Mutating a minibinder against a thioredoxin domain-containing protein

The target is a thioredoxin domain-containing protein from unclassified Caldilineaceae.

Target sequence: MSRPRWQALAAVAALMLMLAACRADAPDEPVPLVAGEEPAQRAEIAPGELPVGHTREGFLYLGSPEAPLVLYEIFNANCPGCGNHHRFRLPALVREHVQSGVIQMVMVDLAISPEWGEQAHFTAWCLGRQVGAQSQWQFWTDLFEGQASWIAEGEAFSLRLADEAGAEASVMQTCIESEAPAAVAELQAIAEERLLPERWSTPVFRIEDRTGRFLASQVGSPSLEAWNRLVEQALAGASW

Starting binder sequence: DFRELYKEILEILGYDPENGEVELIKDKDGDKLIKVVAYDDDGDIIEFVFYMDEDDENYEEVLDYMEDYVEALREALR

Structure prediction before any mutation:
């Protein structure tokens, strides 16, 4: 499932940067499509048609697995900056960069403290297992939309979201008590080993290219204009 | 005020407020953000950041959201 280099060899991409190793260092010369990769203009993906699923490691994602950039968000349910990001930045990022196929967005749980904060992450993981990744994505949207209620009500709020998504309560409770703690801890261990910068805060973001090469890190969720500059820089850096 | 509310947030979330601080800083582009640094019981550094962007079309909604969040935290402290 690797990518673009294959046969696709035929196709085209100069890009902006994707291929080829093509070479960010290549000048802006036109390249014959057959040999080089100058893909056709990437078509926008309609809302609701975006791929949603889990990475091999188990992280929830939204957006094309073929996107040239992978944007990791390291977050937790209690963080007010994460709430701000999800309410007031994420929808525009999805429209501008995920729907266009530039970014696959990956959610990375960092459910570190306090104990009751972990419950939301356990519930989300279990909901993804019982109902599906689309419902898990919607759970985070709803939780951050109602983050004040999550803070005030705790488990009652998160379990109500799962119930509204169609989860069966006894199956959910068993998963939260017996499976999710180990599963979420494993995801966090992967994040700590591979994704966290030396200094981090939530929300913190990491951008890689499709091969896993580090391109950028961003602390906090800035304006859309700043996000657009960061994405442009990451695309250019993928060419260096 | 807002900084004091962030310290209360740390306390409710179980971080030691004695090992935390709240700063108003600027990033490379001159945009303001609130940076909150805390240490958990194991001594690991936990940082929260919130961008203050008065020119954002959503600025008033962000303020309302933060007020709701703070009110929820105060109720939880009771």
């Amino acid at each position: 499932m690797s990518r673009p280099r294959w046969q696709a060899l035929a196709a085209v991409a100069a890009l902006m940067l994707m291929l080829a190793a093509c070479r960010a260092d290549a000048p802006d010369e036109p390249v014959p499509l057959v040999a080089g990769e100058e893909p056709a203009q990437r078509a926008e993906i309609a809302p609701g048609e975006l791929p949603v699923g889990h990475t091999r490691e188990g992280f929830l994602y939204l957006g094309s697995p073929e996107a040239p950039l992978v944007l990791y968000e390291i977050f937790n349910a209690n963080c007010p900056g994460c709430g701000n990001h999800h309410r007031f930045r994420l929808p525009a990022l999805v429209r501008e960069h995920v729907q266009s196929g530039v970014i696959q967005m990956v959610m990375v749980d960092l459910a570190i403290s306090p104990e009751w904060g972990e419950q939301a992450h356990f519930t989300a993981w279990c909901l993804g297992r019982q109902v599906g990744a689309q419902s898990q994505w919607q759970f985070w949207t709803d939780l951050f939309e109602g983050q004040a209620s999550w803070i005030a009500e705790g488990e009652a709020f998160s379990l109500r979201l799962a119930d509204e998504a169609g989860a069966e309560a006894s199956v959910m409770q068993t998963c939260i008590e017996s499976e999710a703690p180990a599963a979420v801890a494993e995801l966090q261990a992967i994040a700590e080993e591979r994704l966290l910068p030396e200094r981090w805060s939530t929300p913190v973001f990491r951008i890689e290219d499709r091969t896993g090469r580090f391109l950028a890190s961003q602390v906090g969720s800035p304006s859309l204009e700043a996000w657009n500059r960061l994405v442009e820089q990451a695309l250019a850096g993928a060419s260096w | 005020d807002f900084r004091e509310l962030y310290k209360e947030i740390l306390e409710i979330l179980g971080y030691d407020p004695e090992n935390g601080e709240v700063e108003l800083i600027k990033d490379k582009d001159g945009d303001k953000l609130i940076k909150v640094v805390a240490y958990d019981d194991d001594g690991d550094i936990i940082e929260f950041v919130f961008y203050m962007d008065e020119d954002d079309e959503n600025y008033e909604e962000v303020l309302d959201y933060m007020e709701d969040y703070v009110e929820a935290l105060r109720e939880a402290l009771r």

All structures and effects on binding here are computed rather than measured, with each outcome reflecting how a structure prediction model judges the interface.

1. Glu47→Val + Tyr69→Phe is disfavored by the calculation relative to the starting binder, the initial baseline. In that baseline, binder Glu47 on strand 3 lies against target Ser201 and pairs its backbone with Thr202. Binder Tyr69 on helix 2 hydrogen-bonds to the backbone of target Asn78 and nestles against Pro80, Gln147 and Ile151. The mutant cannot be placed reliably; losing the tyrosine hydroxyl may contribute, but the mutations cannot be separated.

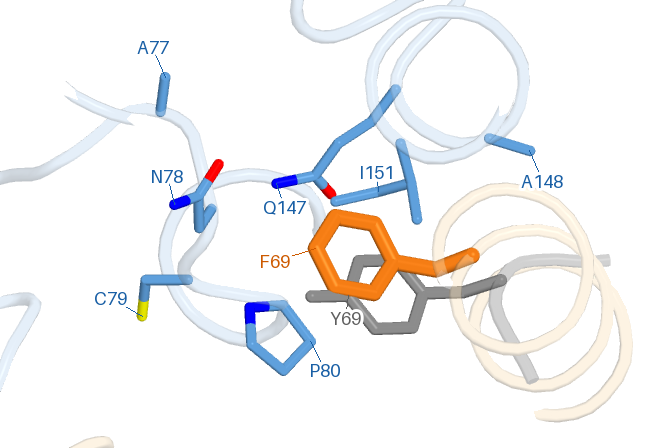
Tyr69→Phe laid onto the baseline pose near target Asn78, Pro80 and Gln147, with the old side chain gray, the new one orange and target residues blue. The close-ups each come from a single predicted structure, whose polar contacts are dashed; the text counts only contacts that most of the models share.

2. Tyr69→Ala + Ala72→Met gives a predicted loss. Alanine removes the binder ring covering target Pro80, while methionine adds bulk where helix 2 meets target Ala148 and Ile151. A gap, crowding or both could explain why no dependable binding mode emerges.

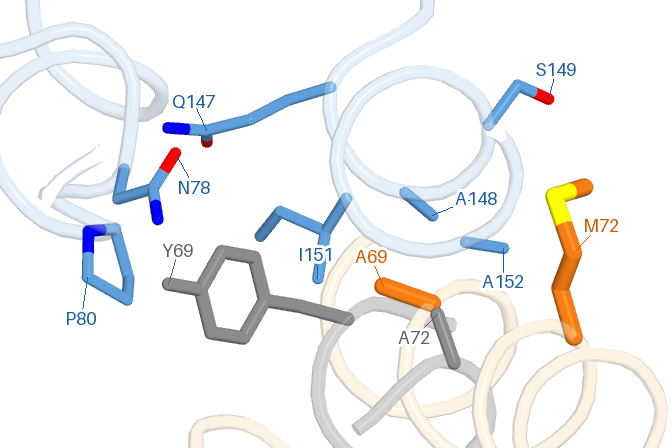
Tyr69→Ala + Ala72→Met beside target Pro80, Ala148 and Ile151.

3. Phe48→Thr + Phe50→Tyr is disfavored. On the baseline's strand 3, Phe48 only grazes target Cys79, Ser201 and Thr202, and Phe50 rests on target Asn84. Both replacements add polarity, but the mutant's placement is too uncertain to show which matters.

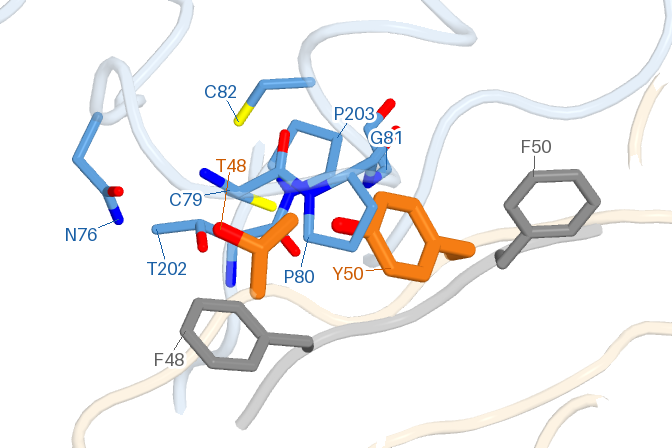
Phe48→Thr + Phe50→Tyr laid onto the baseline pose near target Cys79, Pro80 and Thr202.

4. For Asp68→Lys + Tyr69→Met, the calculation predicts a loss. The first mutation reverses a helix 2 charge that just reaches target Ala148. The second exchanges a rigid ring for a flexible chain unable to donate the hydrogen bond to target Asn78. The resulting complex is poorly defined.

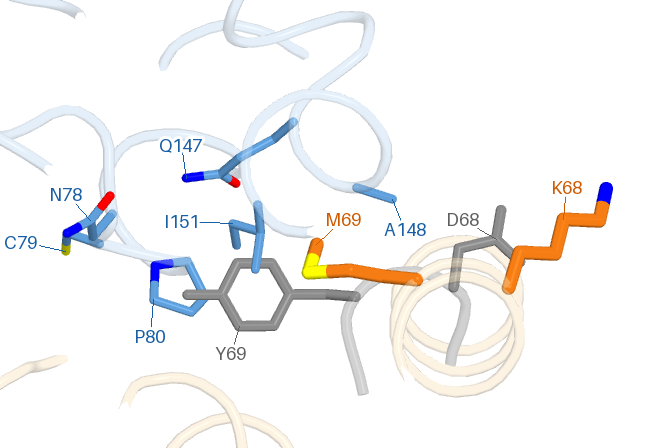
Asp68→Lys + Tyr69→Met with target Asn78, Pro80 and Ala148.

5. Phe48→Ala + Leu73→Gln comes out as a predicted loss. Binder Phe48 has little target contact to give up, whereas Leu73 on helix 2 leans on target Ile151. No reliable pose remains, possibly because removing hydrophobic surface weakens packing within the binder or across the interface.

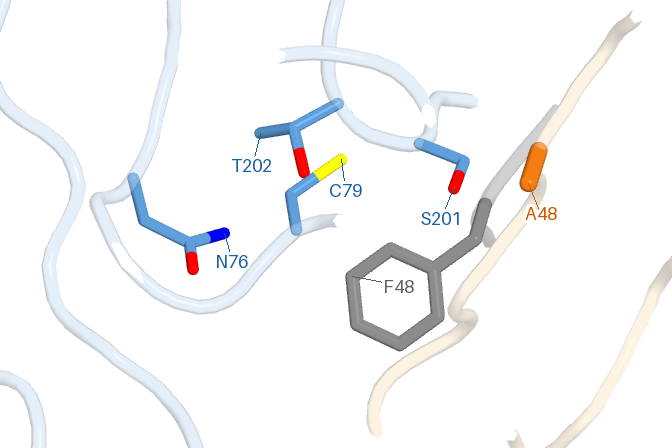
Phe48→Ala near target Cys79, Ser201 and Thr202.

6. Tyr69→Thr + Leu73→Phe leaves predicted binding about the same, and the baseline stays. Binder Thr69 still meets target Pro80 but loses the Asn78 hydrogen bond and the Gln147 and Ile151 contacts. Binder Phe73 keeps hold of target Ile151. Elsewhere, binder Leu13 gains target Glu115 and binder Phe48 gains target Pro80. This added packing, or the larger side chain at 73, may compensate for the missing tyrosine.

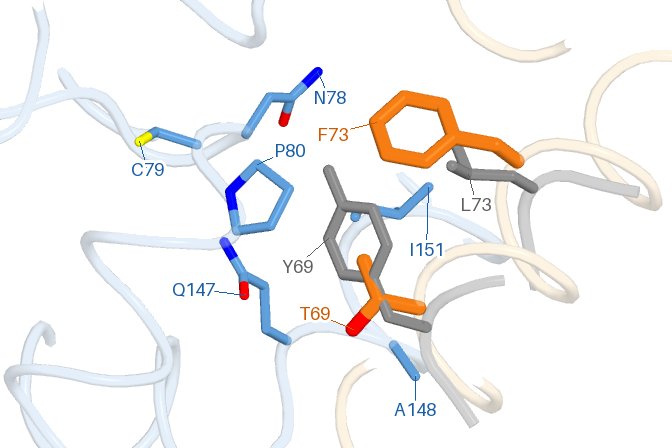
Tyr69→Thr + Leu73→Phe beside target Asn78, Pro80 and Ile151.

7. Ile9→Met + Phe50→Trp is roughly neutral in the calculation and is not kept. On helix 1, Met9 skims target Pro80 as isoleucine does. Binder Trp50 gives up target Asn84 without finding a steady partner, so the larger ring adds no packing. The pose shifts, and binder Tyr51 loses its hydrogen bond to target Gln218 and its contact with Ser221.

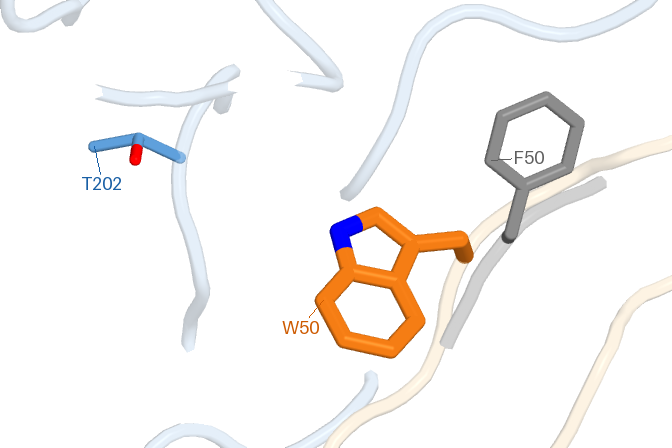
Phe50→Trp near target Thr202, with the old binder laid onto the new pose.

8. Asp29→Ala + Phe48→His makes little predicted difference, so the baseline holds. Binder loop residue 29 loses its salt bridge to target Arg229, and binder His48 only brushes target Ser201 in a shifted pose. The salt bridge seems dispensable here, unless the other changes offset its loss.

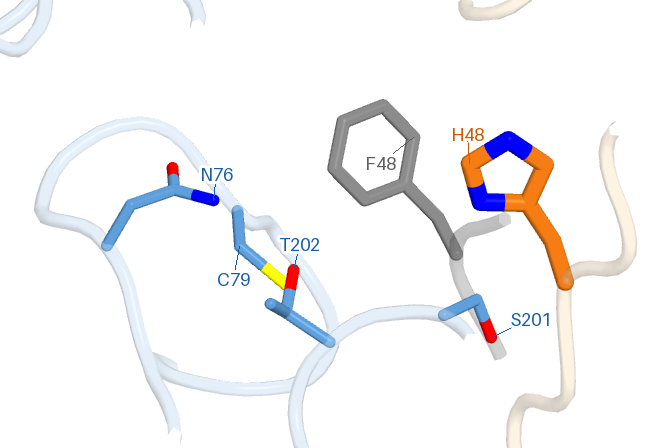
Phe48→His with target Cys79, Ser201 and Thr202.

9. Leu13→His + Ala72→Met is disfavored by the calculation. Leu13 on the baseline's helix 1 sits against target Pro114 and Trp116, a nonpolar patch that may suit histidine less well. The mutant has no trustworthy pose, and since Met72 also appears in mutant 2, the methionine could equally be responsible.

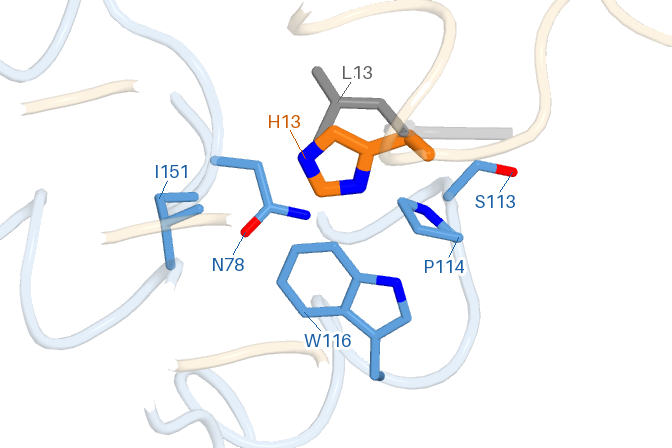
Leu13→His laid onto the baseline pose near target Pro114 and Trp116.

10. With Leu13→Phe + Ala72→Ile, the result is a predicted loss. Both binder sites stay hydrophobic but grow, one facing target Pro114 and Trp116, the other Ala148 and Ile151. Crowding is plausible, though the mutant's position is too uncertain to confirm it.

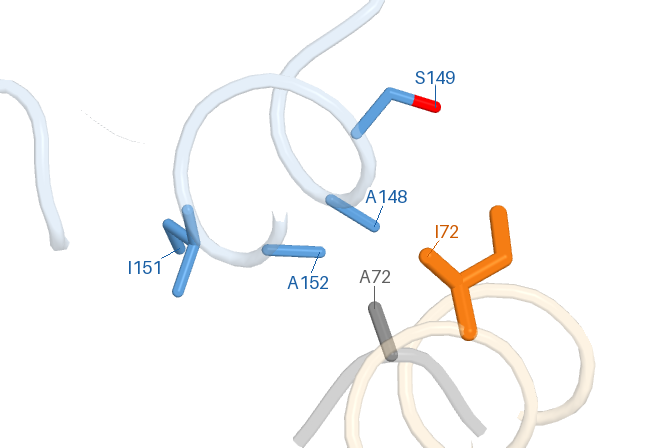
Ala72→Ile beside target Ala148, Ile151 and Ala152.

11. Tyr51→Arg + Asp56→Ile is disfavored. In the baseline, loop residue Tyr51 hydrogen-bonds to target Gln218 and lies along Gly220, Ser221 and Pro222, while binder Asp56 forms a salt bridge with target Arg89. Removing an acid and adding a positive charge near that arginine may be why no clear pose is found.

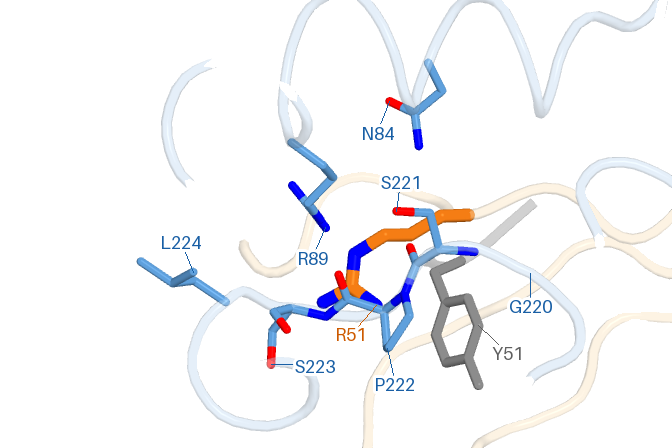
Tyr51→Arg laid onto the baseline pose near target Arg89, Gly220 and Pro222.

12. Val62→Ala + Ala72→Gly brings a large predicted gain and becomes the baseline. On helix 2, Ala62 retains contact with target Phe88, while Gly72 only lightly touches target Ala148, Ile151 and Ala152. The pose shifts: binder Phe48 meets target Pro80, binder Glu75 reaches target Ala152, and binder Glu61 forms a salt bridge with target Arg87. Binder Tyr51 lets go of target Gln218, Gly220 and Ser221. Glycine usually destabilizes helices, but smaller side chains may let this one seat better; neither mutation can be credited alone.

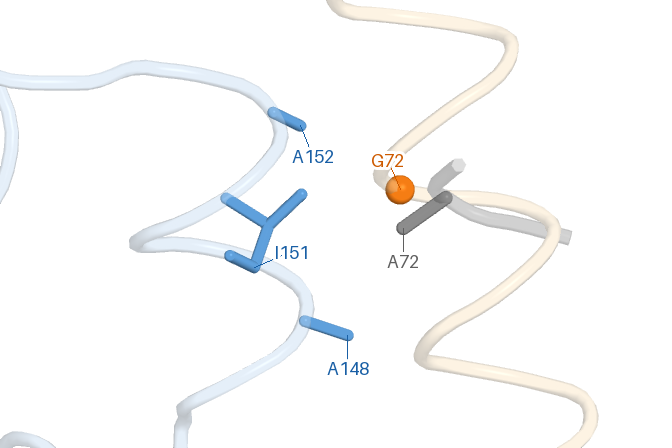
Ala72→Gly with target Ala148, Ile151 and Ala152.

13. Asn58→Thr + Tyr69→Asn is strongly disfavored against the new baseline. Before mutation, binder loop residue Asn58 contacts target Phe88, and binder Tyr69 spans target Asn78, Pro80, Gln147 and Ile151. Asparagine is probably too short to do the same, and the binder can no longer be placed with confidence. The similarly short Thr69 is tolerated in mutant 6, so the accompanying changes may matter too.

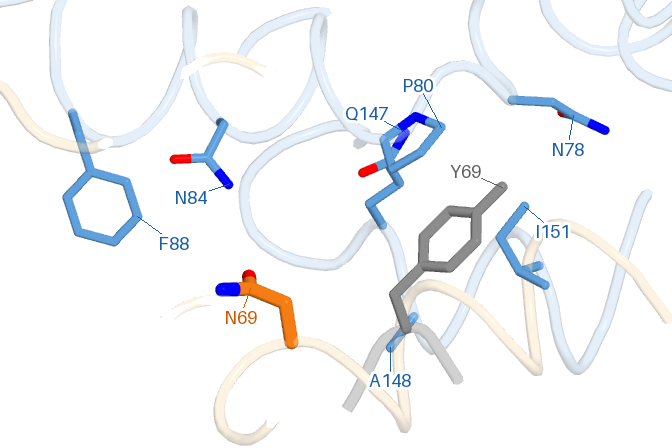
Tyr69→Asn laid onto the baseline pose near target Asn78, Pro80 and Ile151.

14. Asp31→Glu + Phe50→Ile is favored by the calculation, and both mutations carry forward. On strand 2, Glu31 preserves the aspartate's salt bridge to target Arg229 and trades packing against Pro222 for a hydrogen bond to Ser223 and contact with Ala226. Binder Ile50 loses the phenylalanine's contacts with target Pro80, Gly81 and Asn84. Binder Tyr51 recovers target Gln218, Gly220 and Ser221, while binder Val49 leaves Gly220. Glutamate's longer reach is a plausible source of the gain, though it is not tested alone.

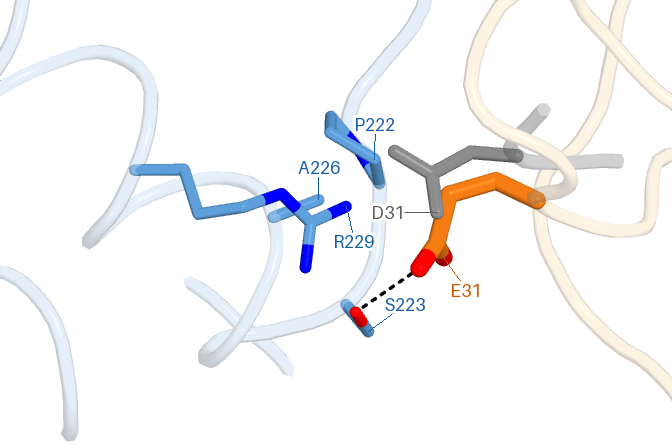
Asp31→Glu beside target Pro222, Ser223, Ala226 and Arg229.

15. Ile50→Phe + Asn58→Phe yields a predicted gain and becomes the baseline. In a shifted pose, the restored binder Phe50 contacts target Gly81 and Asn84, where isoleucine has no steady partner. Binder Phe58 meets target Phe88 as asparagine does, but offers that ring a broader nonpolar face. Either mutation could supply the improvement.

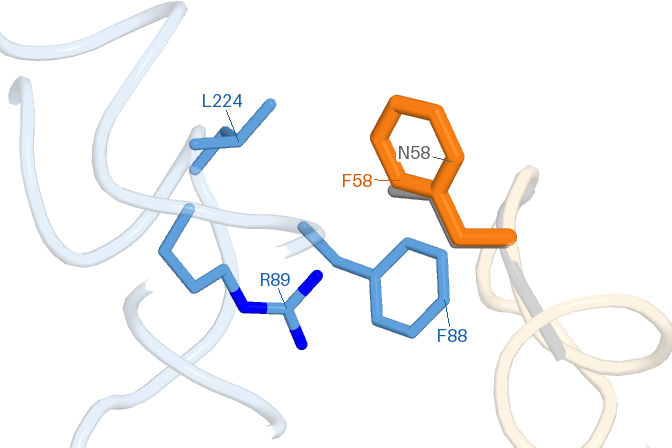
Asn58→Phe near target Phe88, Arg89 and Leu224, with the old binder laid onto the new pose.

16. Ile45→Leu + Tyr69→Phe registers a predicted loss. On strand 3, residue 45 gives up faint contacts with target Gln7 and Ala8. Binder Phe69 fits against target Asn78, Pro80, Gln147 and Ile151 but cannot make the hydrogen bond. As the pose moves, binder Met52 gains target Phe88 and binder Tyr6 loses target Pro80. Together with mutant 1, this suggests that a ring at 69 benefits from its hydroxyl, though neither mutant isolates it.

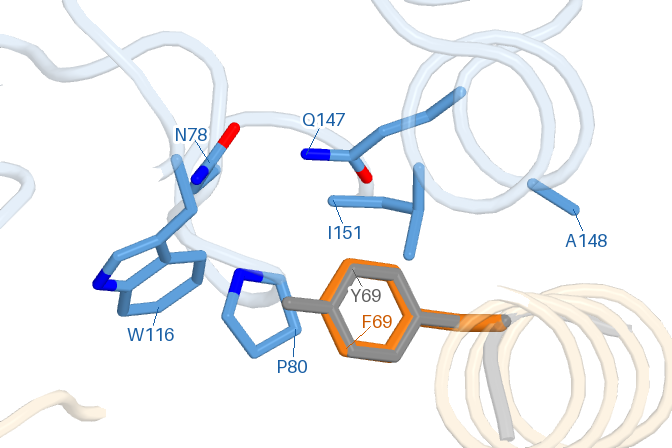
Tyr69→Phe with target Asn78, Pro80, Gln147 and Ile151.

17. Ile25→Val + Glu61→Lys produces a large predicted loss. Binder Ile25 on strand 1 has no steady target contact, while Glu61 on helix 2 rests against target Phe88. The mutant lacks a reliable pose. Lysine may be repelled by target Arg87 and Arg89, although an effect of Val25 on the binder's fold cannot be excluded.

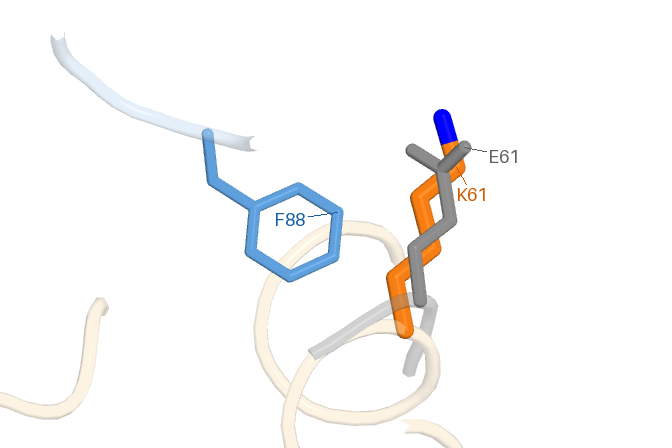
Glu61→Lys beside target Phe88.

The best design overall is mutant 15, with a confidently modelled interface and a large predicted gain over the start. It carries Asp31→Glu + Asn58→Phe + Val62→Ala + Ala72→Gly, with position 50 back to its original phenylalanine.

Final binder sequence: DFRELYKEILEILGYDPENGEVELIKDKDGEKLIKVVAYDDDGDIIEFVFYMDEDDEFYEEALDYMEDYVEGLREALR

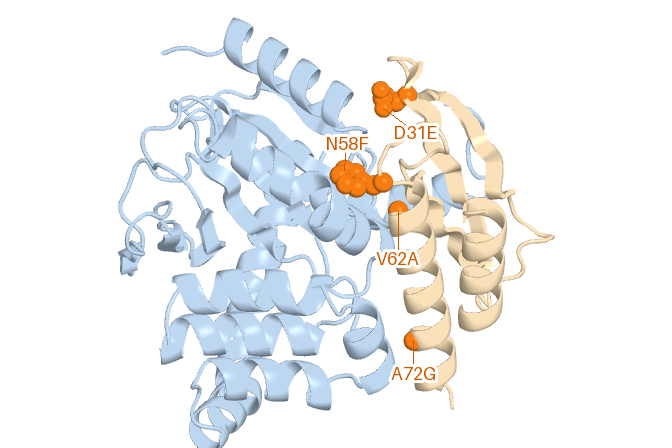
The whole final complex, with the target pale blue, the binder pale orange and side chains that differ from the start as orange spheres.

Against this target, the predictions favor a binder helix that combines aromatic anchors with small neighbors. Binder Tyr65, never mutated here, lies against target Gly83, Arg87 and Phe88 and hydrogen-bonds to Gln147 and the Phe144 backbone. Binder Tyr69 covers target Pro80 and Ile151 and hydrogen-bonds to the Asn78 backbone. Alanine at binder position 62 and glycine at 72 are favored as a pair. Beyond the helix, the preferred binder has phenylalanines at 50 and 58, facing target Asn84 and Phe88 respectively, and Tyr51 along target Gly220 to Pro222. Acidic side chains suit the target's arginines: binder Glu31, Glu47 and Asp56 pair with Arg229, Arg199 and Arg89, respectively.

The predictions argue against bulk at binder position 72, positive charge near target Arg87 and Arg89, and replacing binder Tyr69, where only threonine accompanied by Phe73 breaks even. Mutants that replace binder Leu13 or remove the ring at 48 are also disfavored. Because every mutant changes two residues, each single-position preference remains an inference.